Researcher: Which surface of DoxX, from Bacillales, does this 63-residue minibinder cover?

The target sequence: MKYLQSEFTPDLKEKINRTEEQLKAHLEKLVSEYNSVFTNKNLDFEAGIEIEGSDPFQPGYHSSISIGIADESNELLDIHIINIWECESYFLGLPISRNIPGSKIAGEFLDESFEDILMELNEYIEEQL

The starting binder: GPELERLAARLEEVSARTKNRDHIRLIKAIVKKARSLDDPDEAQIYIDFLDERLRSAEAELAQ

Here is the predicted structure of the unmutated complex.
Amino acid sequence: MKYLQSEFTPDLKEKINRTEEQLKAHLEKLVSEYNSVFTNKNLDFEAGIEIEGSDPFQPGYHSSISIGIADESNELLDIHIINIWECESYFLGLPISRNIPGSKIAGEFLDESFEDILMELNEYIEEQL
Amino acid sequence: GPELERLAARLEEVSARTKNRDHIRLIKAIVKKARSLDDPDEAQIYIDFLDERLRSAEAELAQ
Repeated sequence: MKYLQSEFTPDLKEKINRTEEQLKAHLEKLVSEYNSVFTNKNLDFEAGIEIEGSDPFQPGYHSSISIGIADESNELLDIHIINIWECESYFLGLPISRNIPGSKIAGEFLDESFEDILMELNEYIEEQL
Repeated sequence: GPELERLAARLEEVSARTKNRDHIRLIKAIVKKARSLDDPDEAQIYIDFLDERLRSAEAELAQ
């Protein structure tokens, strides 16, 4: 779901941070649940949250989660990434790395419920077993 | 697409110069995933993530 800078409210920031925290916690649970299952198959189950930046409303901020399976040679066989929130500057409709005069700031928020994301993650993991 | 091809060329340059094997491991997996996806909106998620990871790896080389 796309948000214009005029929609950057404290409630939206709180929702972003809460979603990041909830998904981080869930990934820790998934690692705990599935690590031994994959190890028994000579595979490494990897999961984590990545956050770039400190202020969700500053251009350049990005948060995402990833899960992946590595083989015995430590090569990633596959990876699944879900973006949580991105804040970018746009100039003439194109994302840019710096905020310049005439640019517009917008954010993109995960467009699925927390429960739908949990289901998506479980389905992905089961496909890898 | 042309964007993914440019990013893959940047990966080739970075791979020849960096000692950060974990970064290269991740970036290679992202390129493979992006190439495998039929849905362009889903593939764009990986293309954007790839671009971010390549910028980080290139910044390490500049230090």

Modeller: Its second and third helices cover several strands and an adjoining loop, where the target's hydrophobic L76, I79 and I81 lie among acidic residues such as E46, E50 and D78. All structures and outcomes here are computational predictions, not lab measurements. Each mutant is compared with its parent, the best design so far.

Researcher: What does I30N/I45G do? Binder I30, in helix 2, grazes target I81, and binder I45, in helix 3, grazes target N83.

Modeller: It ranks far worse, with no reliable binding pose. Losing hydrophobic side chains and putting glycine in a helix may both hurt, but their effects can't be separated.

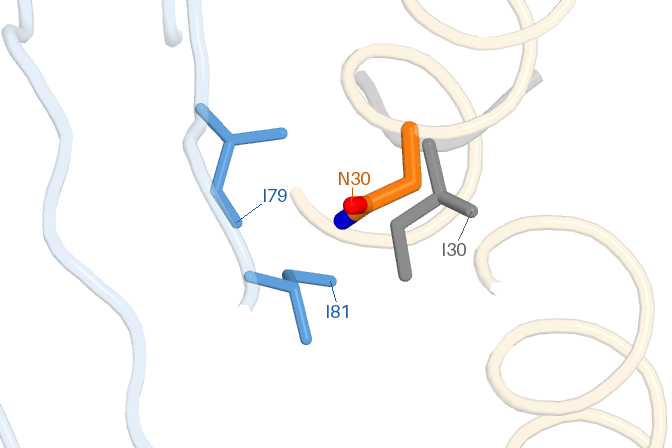
I30N, overlaid on the parent's pose, with the old side chain gray, the new one orange, and target I79 and I81 blue. Only one of the repeated predictions is pictured each time, with dashes for its possible hydrogen bonds; some don't hold up in repeat predictions, and the text doesn't count them.

Researcher: And I30Y/E52R? Binder I30 only brushes target I81, while binder E52, in helix 3, rests on target H62 near the target's own E52.

Modeller: The predicted effect is positive, and this becomes the parent. Y30 lies against target I79 and I81, and R52 keeps the H62 contact. Fuller packing, relief of charge repulsion or both could account for it.

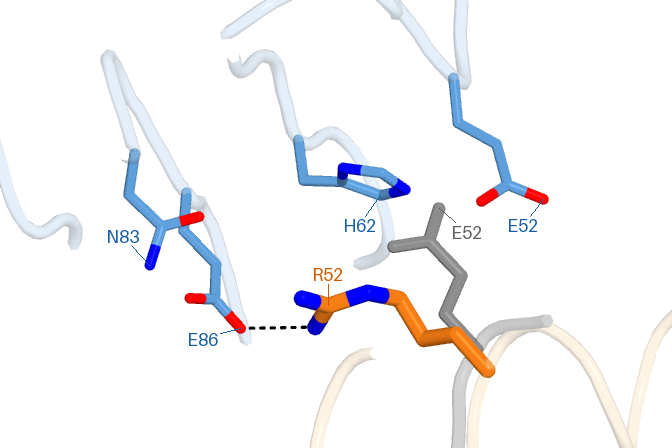
E52R with target E52, H62, N83 and E86.

Researcher: What about R25E/F49L? Binder R25, in helix 2, forms a salt bridge with target E46, hydrogen-bonds to N74 and leans on L76. Binder F49, in helix 3, covers target H62, S64 and I81.

Modeller: This mutant underperforms in silico. E25 has no lasting contact, L49 keeps only I81, and binder K33 stops packing against target I79, although binder R52 gains bonds to target E88 and the G60 backbone. Reversing the charge beside E46 is a plausible cause, though it isn't isolated.

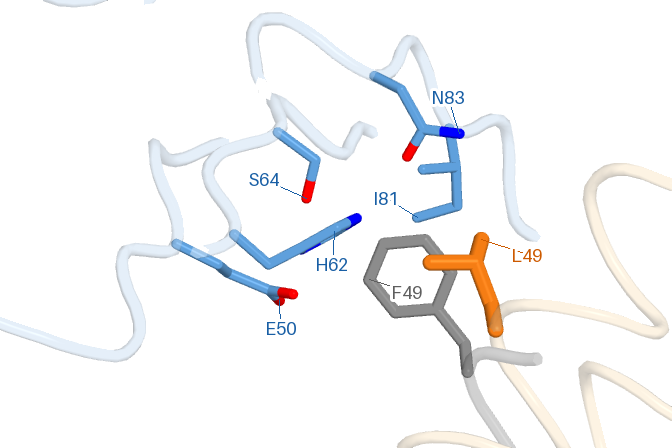
F49L with target H62, S64 and I81.

Researcher: Y30F removes the hydroxyl from the ring lying on target I79 and I81. Does that matter?

Modeller: The modelled interface deteriorates, so tyrosine stays. F30 touches the same residues, and the contacts don't explain the difference.

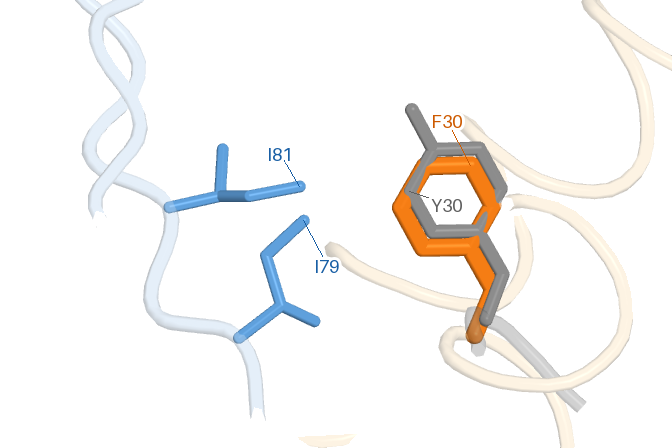
Y30F with target I79 and I81.

Researcher: Binder K33, in helix 2, pairs with target D78, packs against I79 and hydrogen-bonds to its backbone. How does K33R fare?

Modeller: The modelled interaction gets much weaker. R33 only skims D78 and I79. The charge is unchanged, so the broader guanidinium group probably fits poorly where lysine's compact tip reaches both partners.

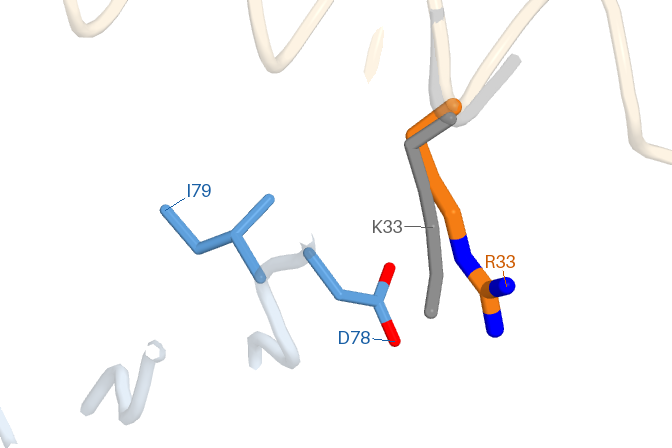
K33R with target D78 and I79.

Researcher: What happens with R25W/Y46E? Binder R25 engages target E46, N74 and L76, while binder Y46, in helix 3, rests on target I81 and hydrogen-bonds to its backbone.

Modeller: The predicted effect is strongly negative, and the binder can't be placed with confidence. Losing the salt bridge could contribute, as could trading a ring for an acid on an already acidic surface.

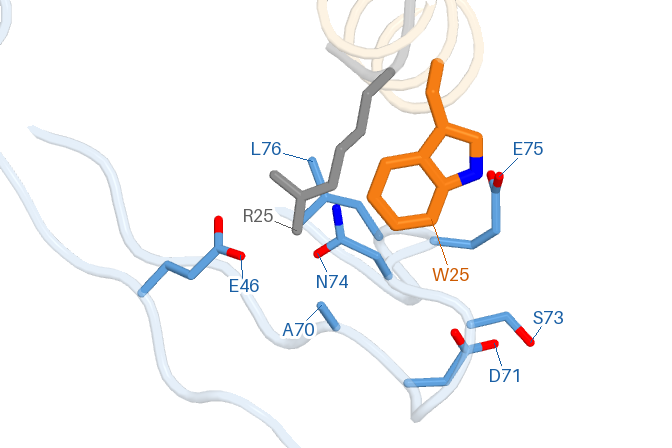
R25W, overlaid on the parent's pose, with target E46, N74 and L76.

Researcher: And R25Y alone, replacing that same partner of target E46 and N74?

Modeller: It ranks far worse, and no dependable pose emerges. Changing this position is enough, probably because a neutral ring can't supply arginine's charge pairing.

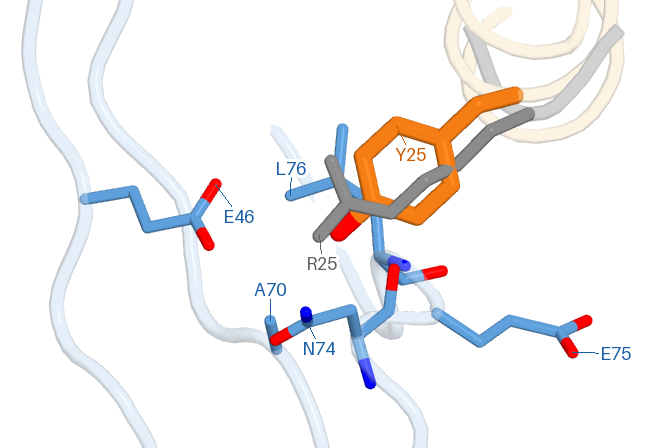
R25Y with target E46, N74 and L76.

Researcher: K19D reverses a charge in a binder loop with no stable target contact. What follows?

Modeller: The ranking is essentially unchanged, and the parent stays. D19 doesn't engage the target either, which likely explains the tolerance, though binder Y46 picks up contact with target I79.

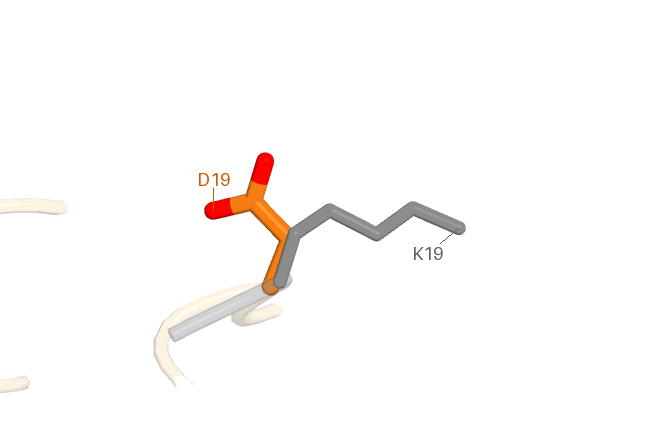
K19D, with no target residue near enough to draw.

Researcher: How about L26H/F49A? Binder L26, in helix 2, lightly touches target L76 and I79, and binder F49 covers target H62, S64 and I81.

Modeller: The modelled interface improves greatly, and both changes carry forward. H26 settles against L76, while A49 merely brushes I81. Packing against target I79 is gained by binder Y46 and lost by binder K33. Removing the bulky ring may let the helices seat better, or histidine may suit the target loop, but neither change can be credited alone.

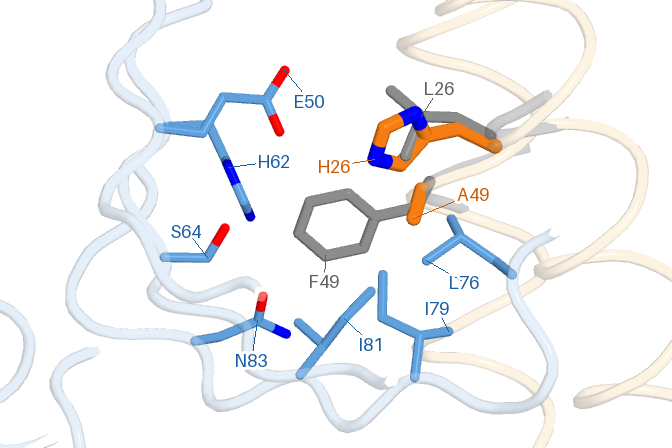
L26H and F49A with target H62, S64, L76, I79 and I81.

Researcher: Binder L11, in helix 1, has no persistent contact with the target. What does L11G do?

Modeller: It outperforms the parent in silico and replaces it. G11 doesn't engage the target, but binder K28, in helix 2, gains a salt bridge with target E75. An indirect shift in helix packing is possible, though the contacts don't show how glycine would cause it.

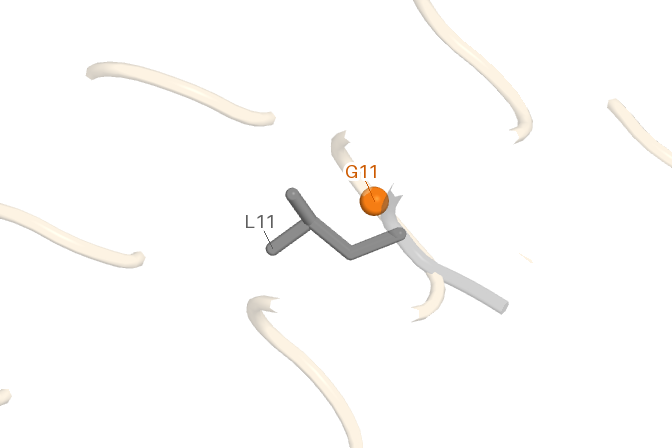
L11G, with no target residue close enough to show.

Researcher: K28Y/Y46K replaces that partner of target E75, along with the binder ring on target I79 and I81. How does it rank?

Modeller: Far worse, with no trustworthy pose. The changes remove a charge facing the loop and an aromatic group facing the strand, and either loss could be responsible.

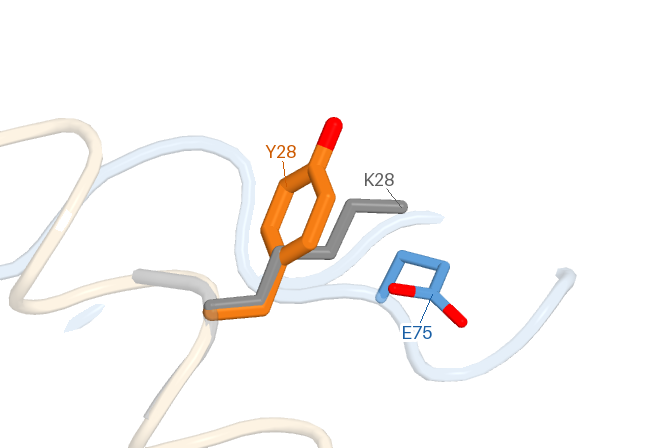
K28Y, overlaid on the parent's pose, with target E75.

Researcher: What of K33Y, at the lysine that bonds to target D78 and the I79 backbone?

Modeller: The modelled interface deteriorates sharply. Y33 makes only glancing contact with those residues. Taken with K33R, this suggests that the site needs lysine's shape as well as its charge.

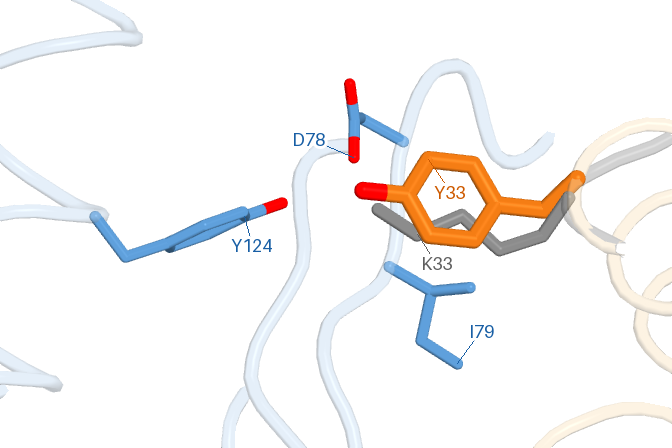
K33Y with target D78, I79 and Y124.

Researcher: And Y46R by itself? The tyrosine lies across target I79 and I81 and bonds to the I81 backbone.

Modeller: It underperforms badly in silico, leaving the binder's placement uncertain. Arginine can donate hydrogen bonds, but it presumably can't reproduce the ring's fit against the isoleucines.

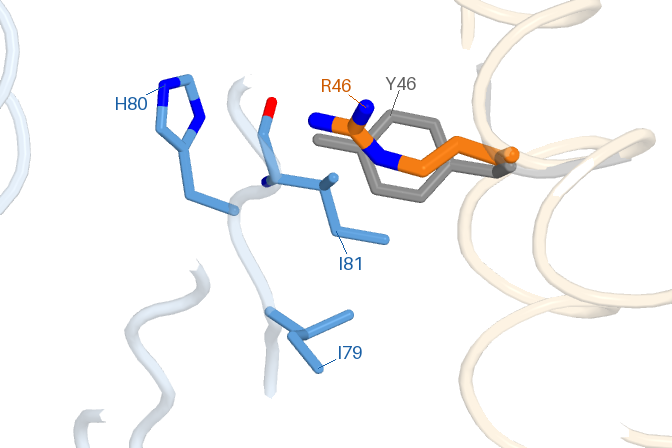
Y46R, overlaid on the parent's pose, with target I79, H80 and I81.

Researcher: Y46D/R52L changes that same tyrosine and binder R52, which now both touches and hydrogen-bonds to target H62. What is predicted?

Modeller: A large negative effect, without a convincing pose. Aspartate is likely too short and polar to stand in for tyrosine, and leucine's side chain can't hydrogen-bond. The share due to R52L is unknown.

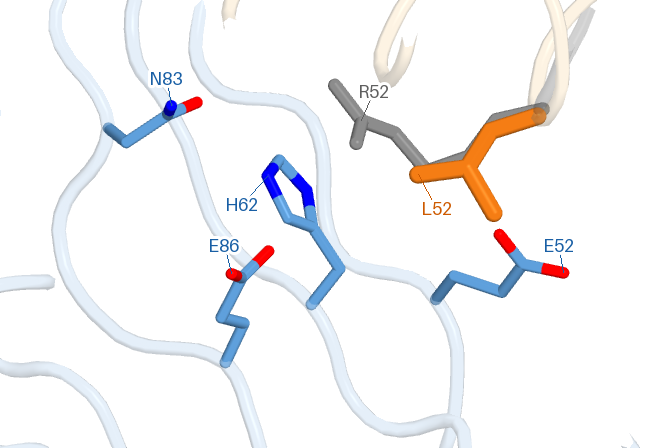
R52L, overlaid on the parent's pose, with target E52, H62, N83 and E86.

Researcher: How does R25K compare, given arginine's contacts with target E46, N74 and L76?

Modeller: It ranks about level, so the parent keeps R25. K25 preserves the salt bridge, the packing and hydrogen bonding to N74, though not to its backbone. Binder K32 gains a bond to the target's L76 backbone, and binder K33 regains packing on target I79. A long, positive side chain seems to be what matters here.

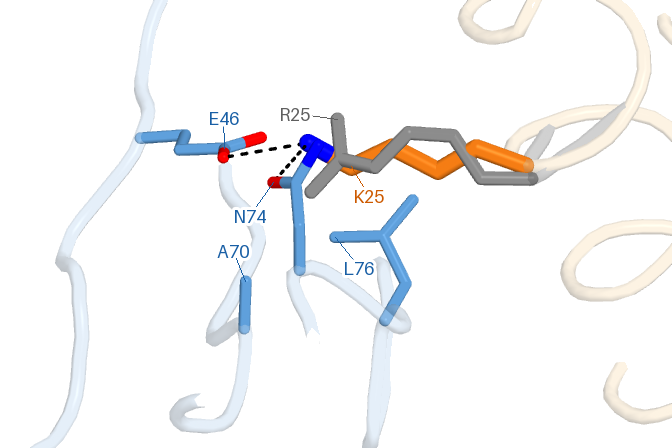
K25 replacing R25, with target E46, A70, N74 and L76.

Researcher: What about K32Y/K33Y? Binder K32, in helix 2, hydrogen-bonds to the target's L77 backbone, and binder K33 holds target D78 and I79.

Modeller: The modelled interaction gets far weaker, and no pose is well supported. The rings probably can't replace the lysines' polar contacts. Since K33Y alone is already very damaging, this says little about K32Y.

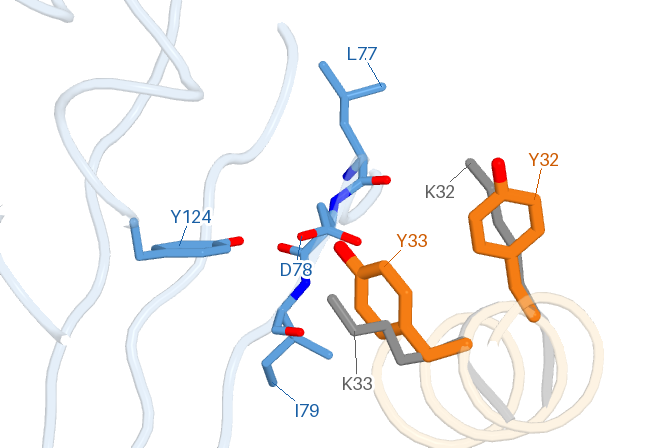
K32Y and K33Y, overlaid on the parent's pose, with target L77, D78 and I79.

Researcher: And A29S/R52D? Binder A29, in helix 2, sits against target L76, and binder R52 bonds to target H62.

Modeller: This mutant ranks much worse and has no reliable placement. Serine puts a polar group against leucine, and aspartate may restore repulsion with target E52. Either could explain the result.

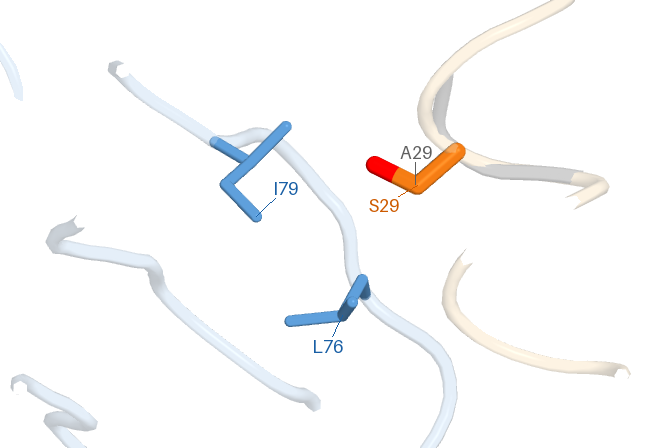
A29S, overlaid on the parent's pose, with target L76 and I79.

Researcher: Which design ranks best overall?

Modeller: The one carrying L11G/L26H/I30Y/F49A/E52R. It ranks far better than the start, and its interface is predicted with confidence.

Its sequence: GPELERLAARGEEVSARTKNRDHIRHIKAYVKKARSLDDPDEAQIYIDALDRRLRSAEAELAQ

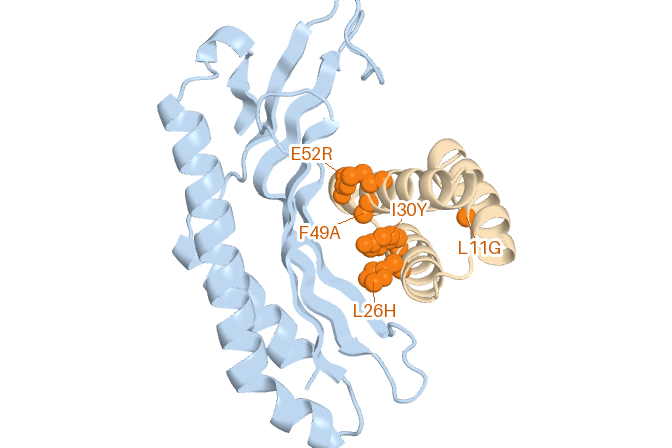
The whole final complex, with the target pale blue, the binder pale orange and the side chains that differ from the start as orange spheres.

Researcher: So what does this target want from a binder?

Modeller: The predictions favor tyrosines on the hydrophobic strand, surrounded by positive side chains. Binder Y30 and Y46 cover target I79 and I81, with Y46 also bonding to the backbone. Binder position 25 takes arginine or lysine for target E46 and N74, whereas position 33 prefers lysine specifically for target D78.

Binder K28 and R53 add salt bridges to target E75 and E50, K32 bonds to the target's L77 backbone, R52 meets target H62, and A29 rests on target L76, though none of these is changed alone. H26 with a small A49 is favored as a pair, and G11 appears to help indirectly.

The predictions argue against tyrosine at binder position 25 or 33, arginine at 33, phenylalanine at 30 and charged residues at 46. Acids at 25 and 52 also look unfavorable, although that evidence comes only from paired changes.